Minibinder design against a HepT family RNase toxin

The target is a HepT family RNase toxin of a type VII toxin-antitoxin system from an unclassified Luteococcus.

Target sequence: MSPRSLSPQVVLQKLTQMAKLLDALDDIGPVDRQRLDADPILRLALERVVTQLVDLAIDVNMHVVTSAGHGSVVPADGKESFAAAARVGLLDEPLASQLSLSVGLRNVVVHDYLALDEQLFLTGVHLAREQYRDYVRQVSTWIQRA

Starting binder sequence: MSKLEITVIGMKELLKLAQQREARLKKALAEEKSSLKREDIKQMIKDVQDMIEGIEEAIEIDERAVAAR

Predicted starting complex, target first:
């Protein structure tokens, strides 16, 4: 199967979805352990937002990296998709490395068969909020110049 | 303090919390006798170890960028 051409419309659609998720985090406001314990729906909402941000970013990374002009190499997993995004100039190296750790956060959340480690989760969410704002910004700039 | 320096501080806190989770999971695995629950805990240990490795790499890259300023 030949590589597909880059679709700026697909990228922009996914960035719009990410921006809506980030706006939802802003509307939720500050979350500490007490608030998280008091509102089980809030916990589910935060888990969903984190998971969706990670998956949307990986989708964009894969689309850009596998577009024509980058050969047929497909990143092996979500973490590698961020490294590949840096190599092709979609993201700067510090942001790519920061965001690849959010794949680990998602896996910790998804595979949590014991009680949720709330402090780890909330610290990860607060850090990811700023990182995914930077993702939207860097990718938006990149697509306008592409 | 720069945004990158703030990010490094946050990632160092995340690293400490991830290391504490790893320690708790290893203790839980040592005490768990159910083969099904042991496999779940092993997966959770792998996940947090992968996360720790990623955080350490990100801190190294970001600290290098801070030092270059």
């Amino acid at each position: 199967m030949s590589p597909r051409s880059l679709s700026p419309q697909v990228v922009l659609q996914k960035l719009t979805q990410m921006a809506k998720l980030l706006d939802a985090l802003d509307d939720i406001g500050p979350v500490d352990r007490q608030r998280l314990d008091a509102d089980p729906i809030l916990r589910l909402a935060l888990e969903r937002v984190v998971t969706q941000l990670v998956d949307l970013a990986i989708d964009v990374n894969m689309h850009v990296v596998t577009s024509a002009g980058h050969g047929s190499v497909v990143p092996a997993d979500g973490k590698e998709s961020f490294a590949a995004a840096a190599r092709v100039g979609l993201l700067d190296e510090p942001l790519a490395s920061q965001l690849s750790l959010s794949v680990g956060l998602r896996n910790v959340v998804v595979h949590d068969y014991l009680a949720l480690d709330e402090q780890l989760f909330l610290t990860g969410v607060h850090l990811a909020r700023e990182q995914y704002r930077d993702y939207v910004r860097q990718v938006s700039t990149w697509i306008q110049r592409a | 303090m720069s945004k990158l320096e703030i990010t490094v501080i946050g990632m160092k806190e995340l690293l400490k919390l991830a290391q504490q989770r790893e320690a708790r999971l290893k203790k839980a695995l040592a005490e768990e006798k159910s083969s099904l629950k042991r496999e779940d805990i092993k997966q959770m240990i792998k996940d947090v170890q992968d996360m720790i490795e990623g955080i350490e790499e990100a801190i190294e890259i970001d600290e290098r960028a801070v030092a270059a300023r």

All structures and outcomes here are model predictions, and experiments might show different effects on binding.

The first candidate makes the substitution D62I in the starting binder, and the calculation strongly disfavors it. D62, on the binder's second helix, hydrogen bonds to target Q98. Isoleucine still touches Q98 and also reaches target P94, but its side chain cannot hydrogen bond, which probably costs more than the added contact returns. The starting binder remains the template, the best design so far and the one each candidate is built on and compared with.

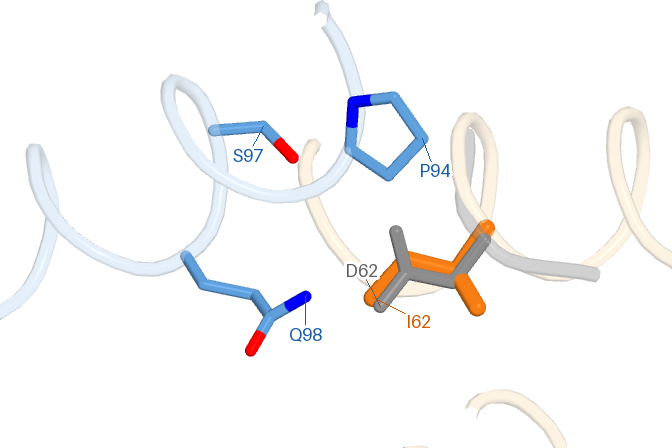
D62I beside target P94, S97 and Q98, with the old side chain in gray, the new one in orange and target residues in blue. Only one of the repeated predictions is pictured each time, with dashes for its possible hydrogen bonds; the description keeps to bonds found in a majority of the models.

M44L, also on the second helix, is disfavored. Methionine lies against target D112, Y113 and L114. Leucine keeps D112 and L114 but trades Y113 for H111, and binder R21 loses contact with target V108. The longer, more flexible methionine may follow this target loop better than a branched side chain can.

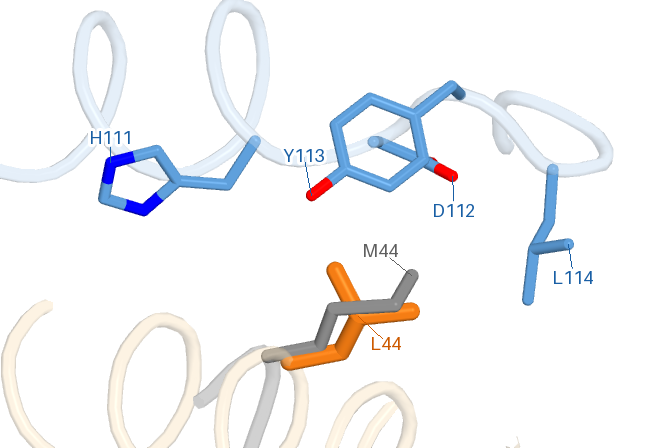
M44L with target H111, D112, Y113 and L114.

The calculation strongly disfavors L14H/R21E/A58Q. On the first helix, L14 rests against target L120, T123 and L127, and the more polar histidine loses L120. R21E gives up a salt bridge to target D112 and contact with V108, putting an acid near an acidic loop. On the second helix, Q58 gains hydrogen bonds to target S97 and the Q98 backbone, while binder K3, T7 and M11 lose contacts. The first-helix changes plausibly outweigh the new bonds, though no substitution is isolated.

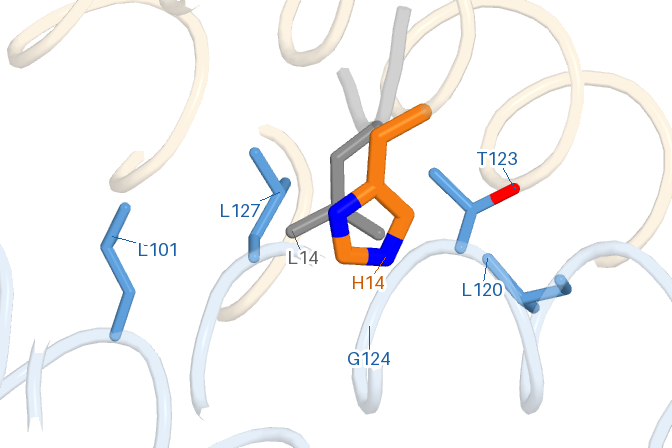
L14H with target L101, L120, T123, G124 and L127.

L25R is strongly disfavored. The first-helix leucine only grazes target L114, whereas arginine forms a salt bridge with target D112 and a hydrogen bond to the A115 backbone. Binder Q43 loses contact with target H111, but the contacts do not readily explain so large a penalty. New polar bonds alone do not guarantee better predicted binding.

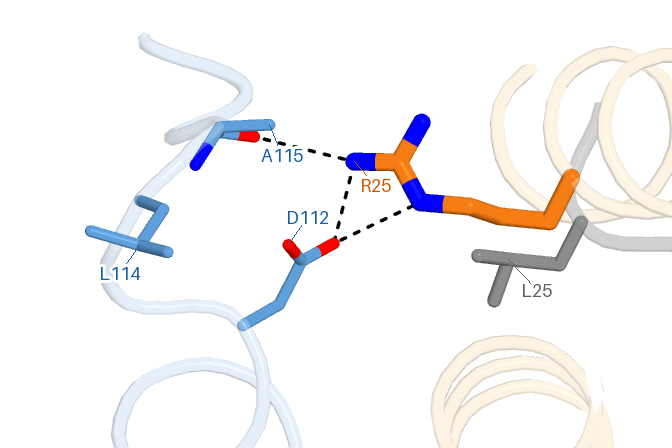
L25R with target D112, L114 and A115.

With G10Q, the calculation shows no real preference. The glycine, on the first helix, is just within reach of target T123 and L127, and glutamine settles against L127. There seems to be room for a side chain but little reward for this one, and the template keeps G10.

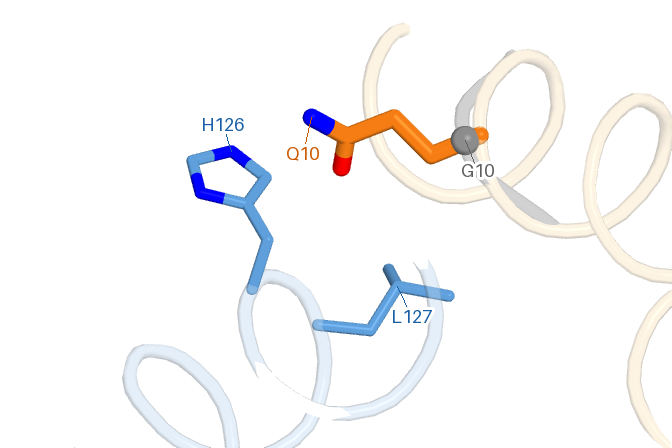
G10Q with target H126 and L127.

The candidate M11I/D40M/V48L is strongly disfavored. M11 reaches from the first helix to target Q98 and L101, and the shorter isoleucine retains only Q98. On the second helix, M40 touches target Y113 as the aspartate did, and L48 makes firmer contact with target V108, while binder R21 loses V108 and Q43 loses target H111. Poorer coverage of hydrophobic L101 or crowding near V108 could be responsible, but these effects cannot be separated.

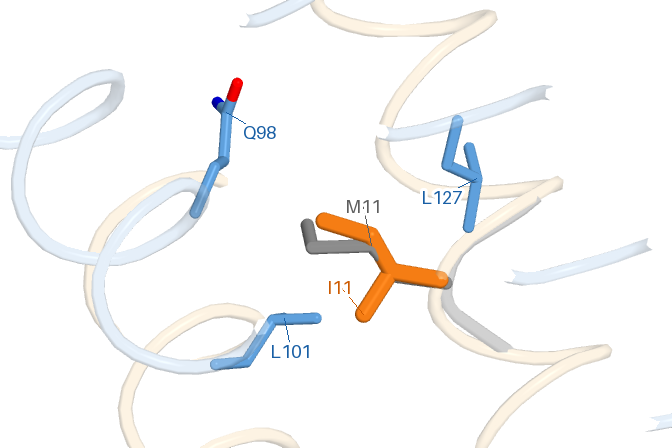
M11I with target Q98, L101 and L127.

L4V/D47W/G54L is also strongly disfavored by the calculation. In the template, D47 on the second helix lies against target N107, V108 and H111 and hydrogen bonds to H111, while L4 and G54 only brush target Q98 and L101, respectively. The candidate cannot be placed reliably on the target, so its contacts are unknown. Tryptophan and leucine may add more bulk than this face of the helix can accommodate.

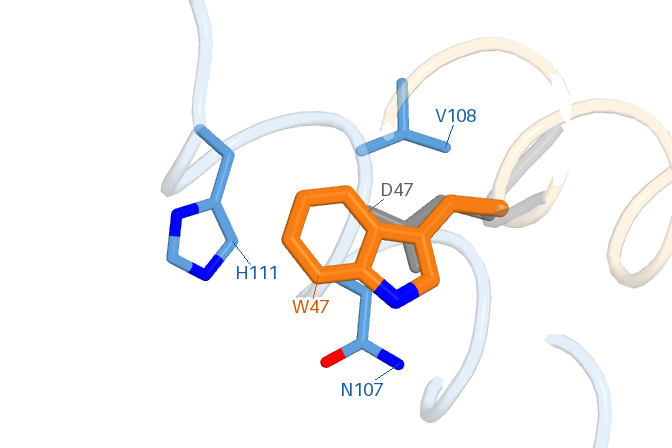
D47W with target N107, V108 and H111.

The calculation disfavors R24Y/D40Y/I61L. R24, on the first helix, forms a salt bridge with target D117, which tyrosine replaces with a glancing contact to target L114. Y40 stays against target Y113. I61, on the second helix, touches target E93 and S97, and leucine keeps only E93. Binder R21 and Q43 again lose V108 and H111. The missing salt bridge is a plausible cause, though it is not tested alone.

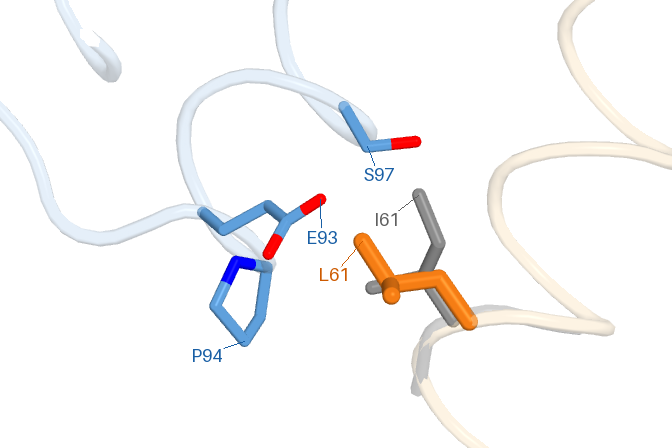
I61L with target E93, P94 and S97.

K3D/L4N/E13Q, all on the first helix, is strongly disfavored. K3 forms a salt bridge with target D134, despite lying near the like charge of target R137, and aspartate keeps no lasting contact with the target. N4 and Q13 remain marginal, like the residues they replace. Binder R21 gains a salt bridge to target D117, but the charge reversal near D134 is the clearest change and may account for the result.

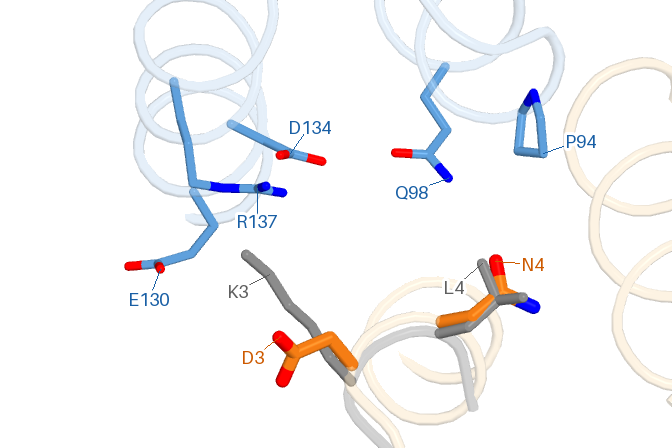
K3D and L4N with target P94, Q98, E130, D134 and R137.

L14I is strongly disfavored, although it only moves a branch in the side chain. Isoleucine keeps target T123 and L127 but misses L120. Losses also spread along the interface, as binder R21, M44 and D47 part from target L120, L114 and V108, respectively. Shape appears to matter here as well as hydrophobicity.

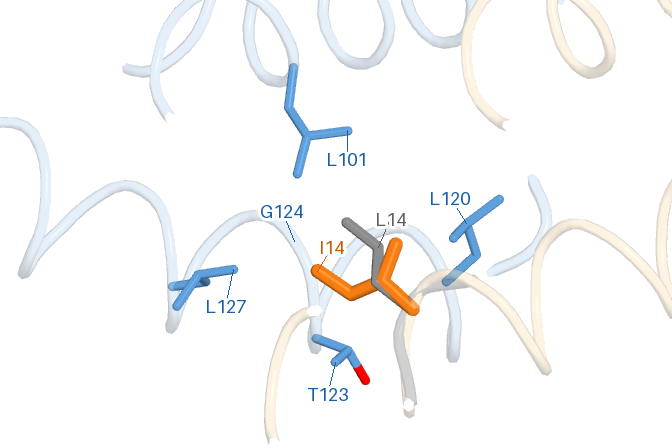
L14I with target L101, L120, T123, G124 and L127.

L14V is disfavored too, though less severely. The smaller valine touches only target T123, and binder R21 gains a salt bridge to target D117. The contacts do not clearly explain why valine fares better than isoleucine. Histidine, isoleucine and valine all lose target L120, which suggests that leucine's ability to span L120 and L127 is what suits this site.

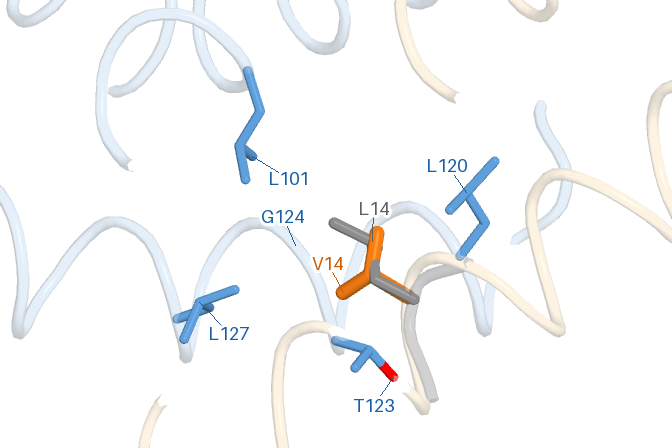
L14V with target L101, L120, T123, G124 and L127.

The calculation favors D62N. Asparagine preserves the hydrogen bond to target Q98, adds one to target S97 and touches P94. Its amide is about the size of the carboxylate but can donate as well as accept hydrogen bonds, which likely suits these uncharged polar partners. Isoleucine also reached P94, so the polar bonds seem the more important feature. This candidate becomes the template.

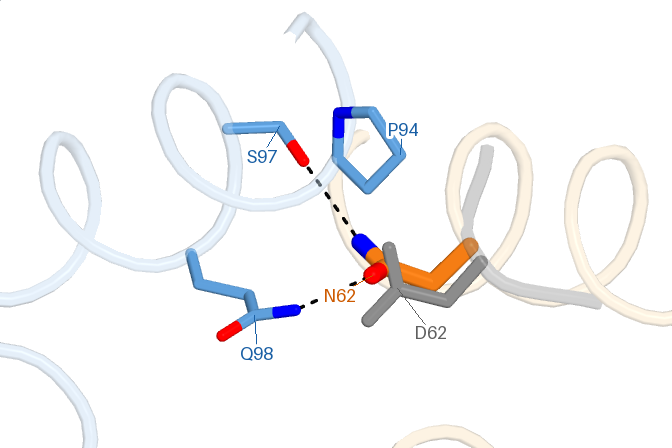
D62N with target P94, S97 and Q98.

Against the new template, I55R is disfavored. Both side chains extend from the second helix to target L101. Binder K3 gains a salt bridge to target E130 and L14 gains contact with target G124, so lost contacts do not explain the outcome. A charged group is probably a poorer neighbor for L101 than isoleucine's hydrocarbon.

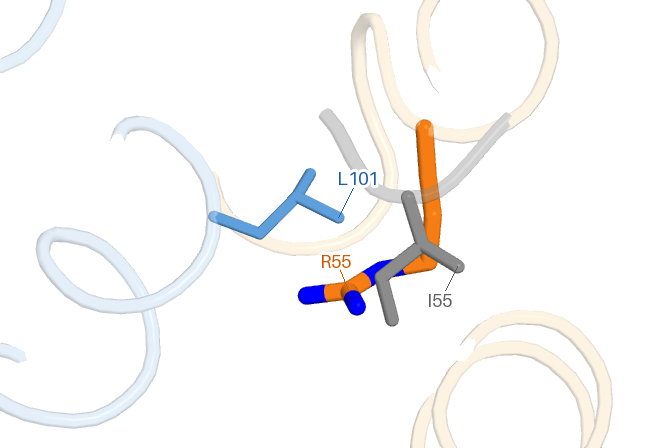
I55R with target L101.

D40P leaves the calculation essentially indifferent. Proline touches target Y113 just as aspartate does, so this contact appears not to need a charge. Proline's position early in the second helix may explain why it is tolerated. The template retains D40.

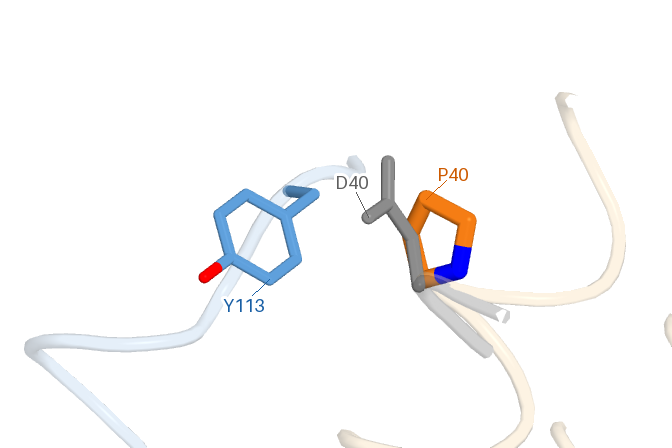
D40P with target Y113.

L25K is likewise neither favored nor disfavored. Lysine forms a salt bridge with target D112, and binder R21 moves against D112 too, but R21 loses target L120 and binder M44 loses target Y113 and L114. These changes may cancel. Neither lysine nor arginine improves the design by pairing with D112 from this position, and L25 stays.

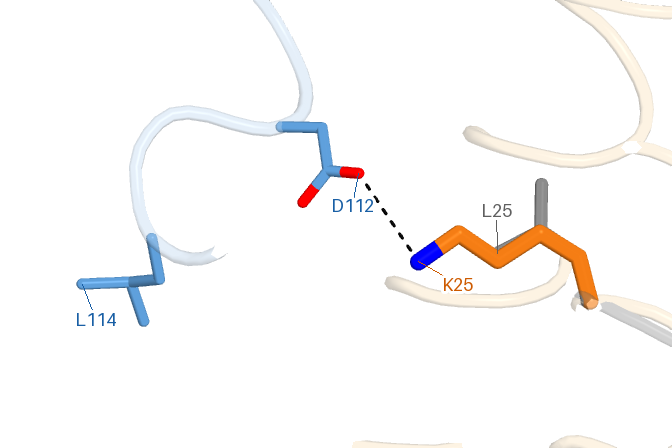
L25K with target D112 and L114.

N62K is strongly disfavored by the calculation. Lysine still lies against target P94 and Q98 but loses the hydrogen bonds to S97 and Q98. Binder I61 shifts from S97 to P94, and K3 loses its salt bridge to target D134. Together with D62I, this suggests that position 62 needs a short side chain able to hydrogen bond here.

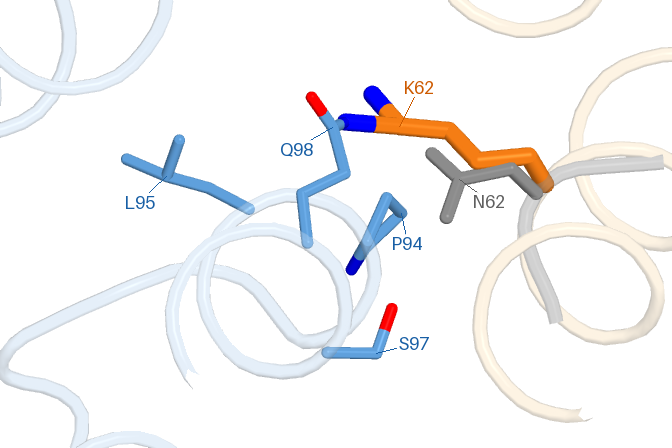
N62K with target P94, L95, S97 and Q98.

E13K/M51F/R69E is favored. On the second helix, M51 touches target G104 and L105, and phenylalanine extends this to L101 and V108. A flat ring plausibly fits the space that glycine leaves among these hydrophobic side chains. On the first helix, K13 lies against target T123, which glutamate only skimmed, while terminal position 69 stays clear of the target. Binder A58 gains L101, whereas M11, M44 and D47 lose packing against target Q98, L114 and H111, respectively, though D47 keeps its hydrogen bond. F51 is an appealing explanation, but the gain belongs to the substitutions as a group, and all three are carried forward.

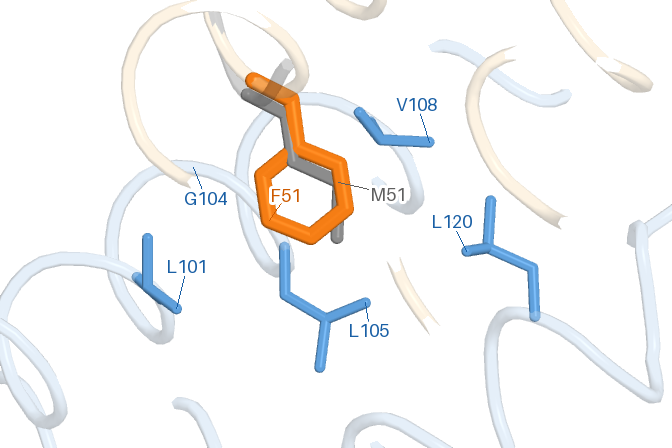
M51F with target L101, G104, L105, V108 and L120.

This candidate is the best design overall. It carries E13K/M51F/D62N/R69E, is strongly favored over the starting binder, and has a confidently predicted interface.

Final binder sequence: MSKLEITVIGMKKLLKLAQQREARLKKALAEEKSSLKREDIKQMIKDVQDFIEGIEEAIEINERAVAAE

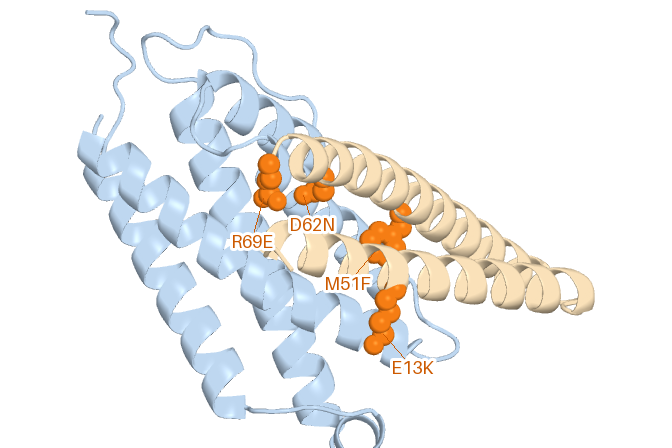
The final complex, with the target in pale blue, the binder in pale orange and side chains that differ from the start as orange spheres.

For this target, the predictions favor a hydrophobic center with well-placed polar groups around it. Binder position 14 needs leucine against target L120, T123 and L127, with L17 alongside. Binder M11, F51, I55 and A58 cover target L101, and methionine is preferred to leucine at 44, beside target Y113. Position 62 does best with asparagine, bonding to target S97 and Q98. The best design also keeps the salt bridges from binder K3, R21 and R24 to target D134, D112 and D117, and the hydrogen bond from D47 to target H111, although these, like M11, F51 and A58, are varied only in combination.

The predictions argue against isoleucine or valine at binder position 14, arginine at 25 or 55, and isoleucine or lysine at 62. Less certainly, they discourage acids at 3 and 21 and added bulk at 47 and 54. Glutamine at 10, lysine at 25 and proline at 40 are tolerated but bring no predicted gain in binding.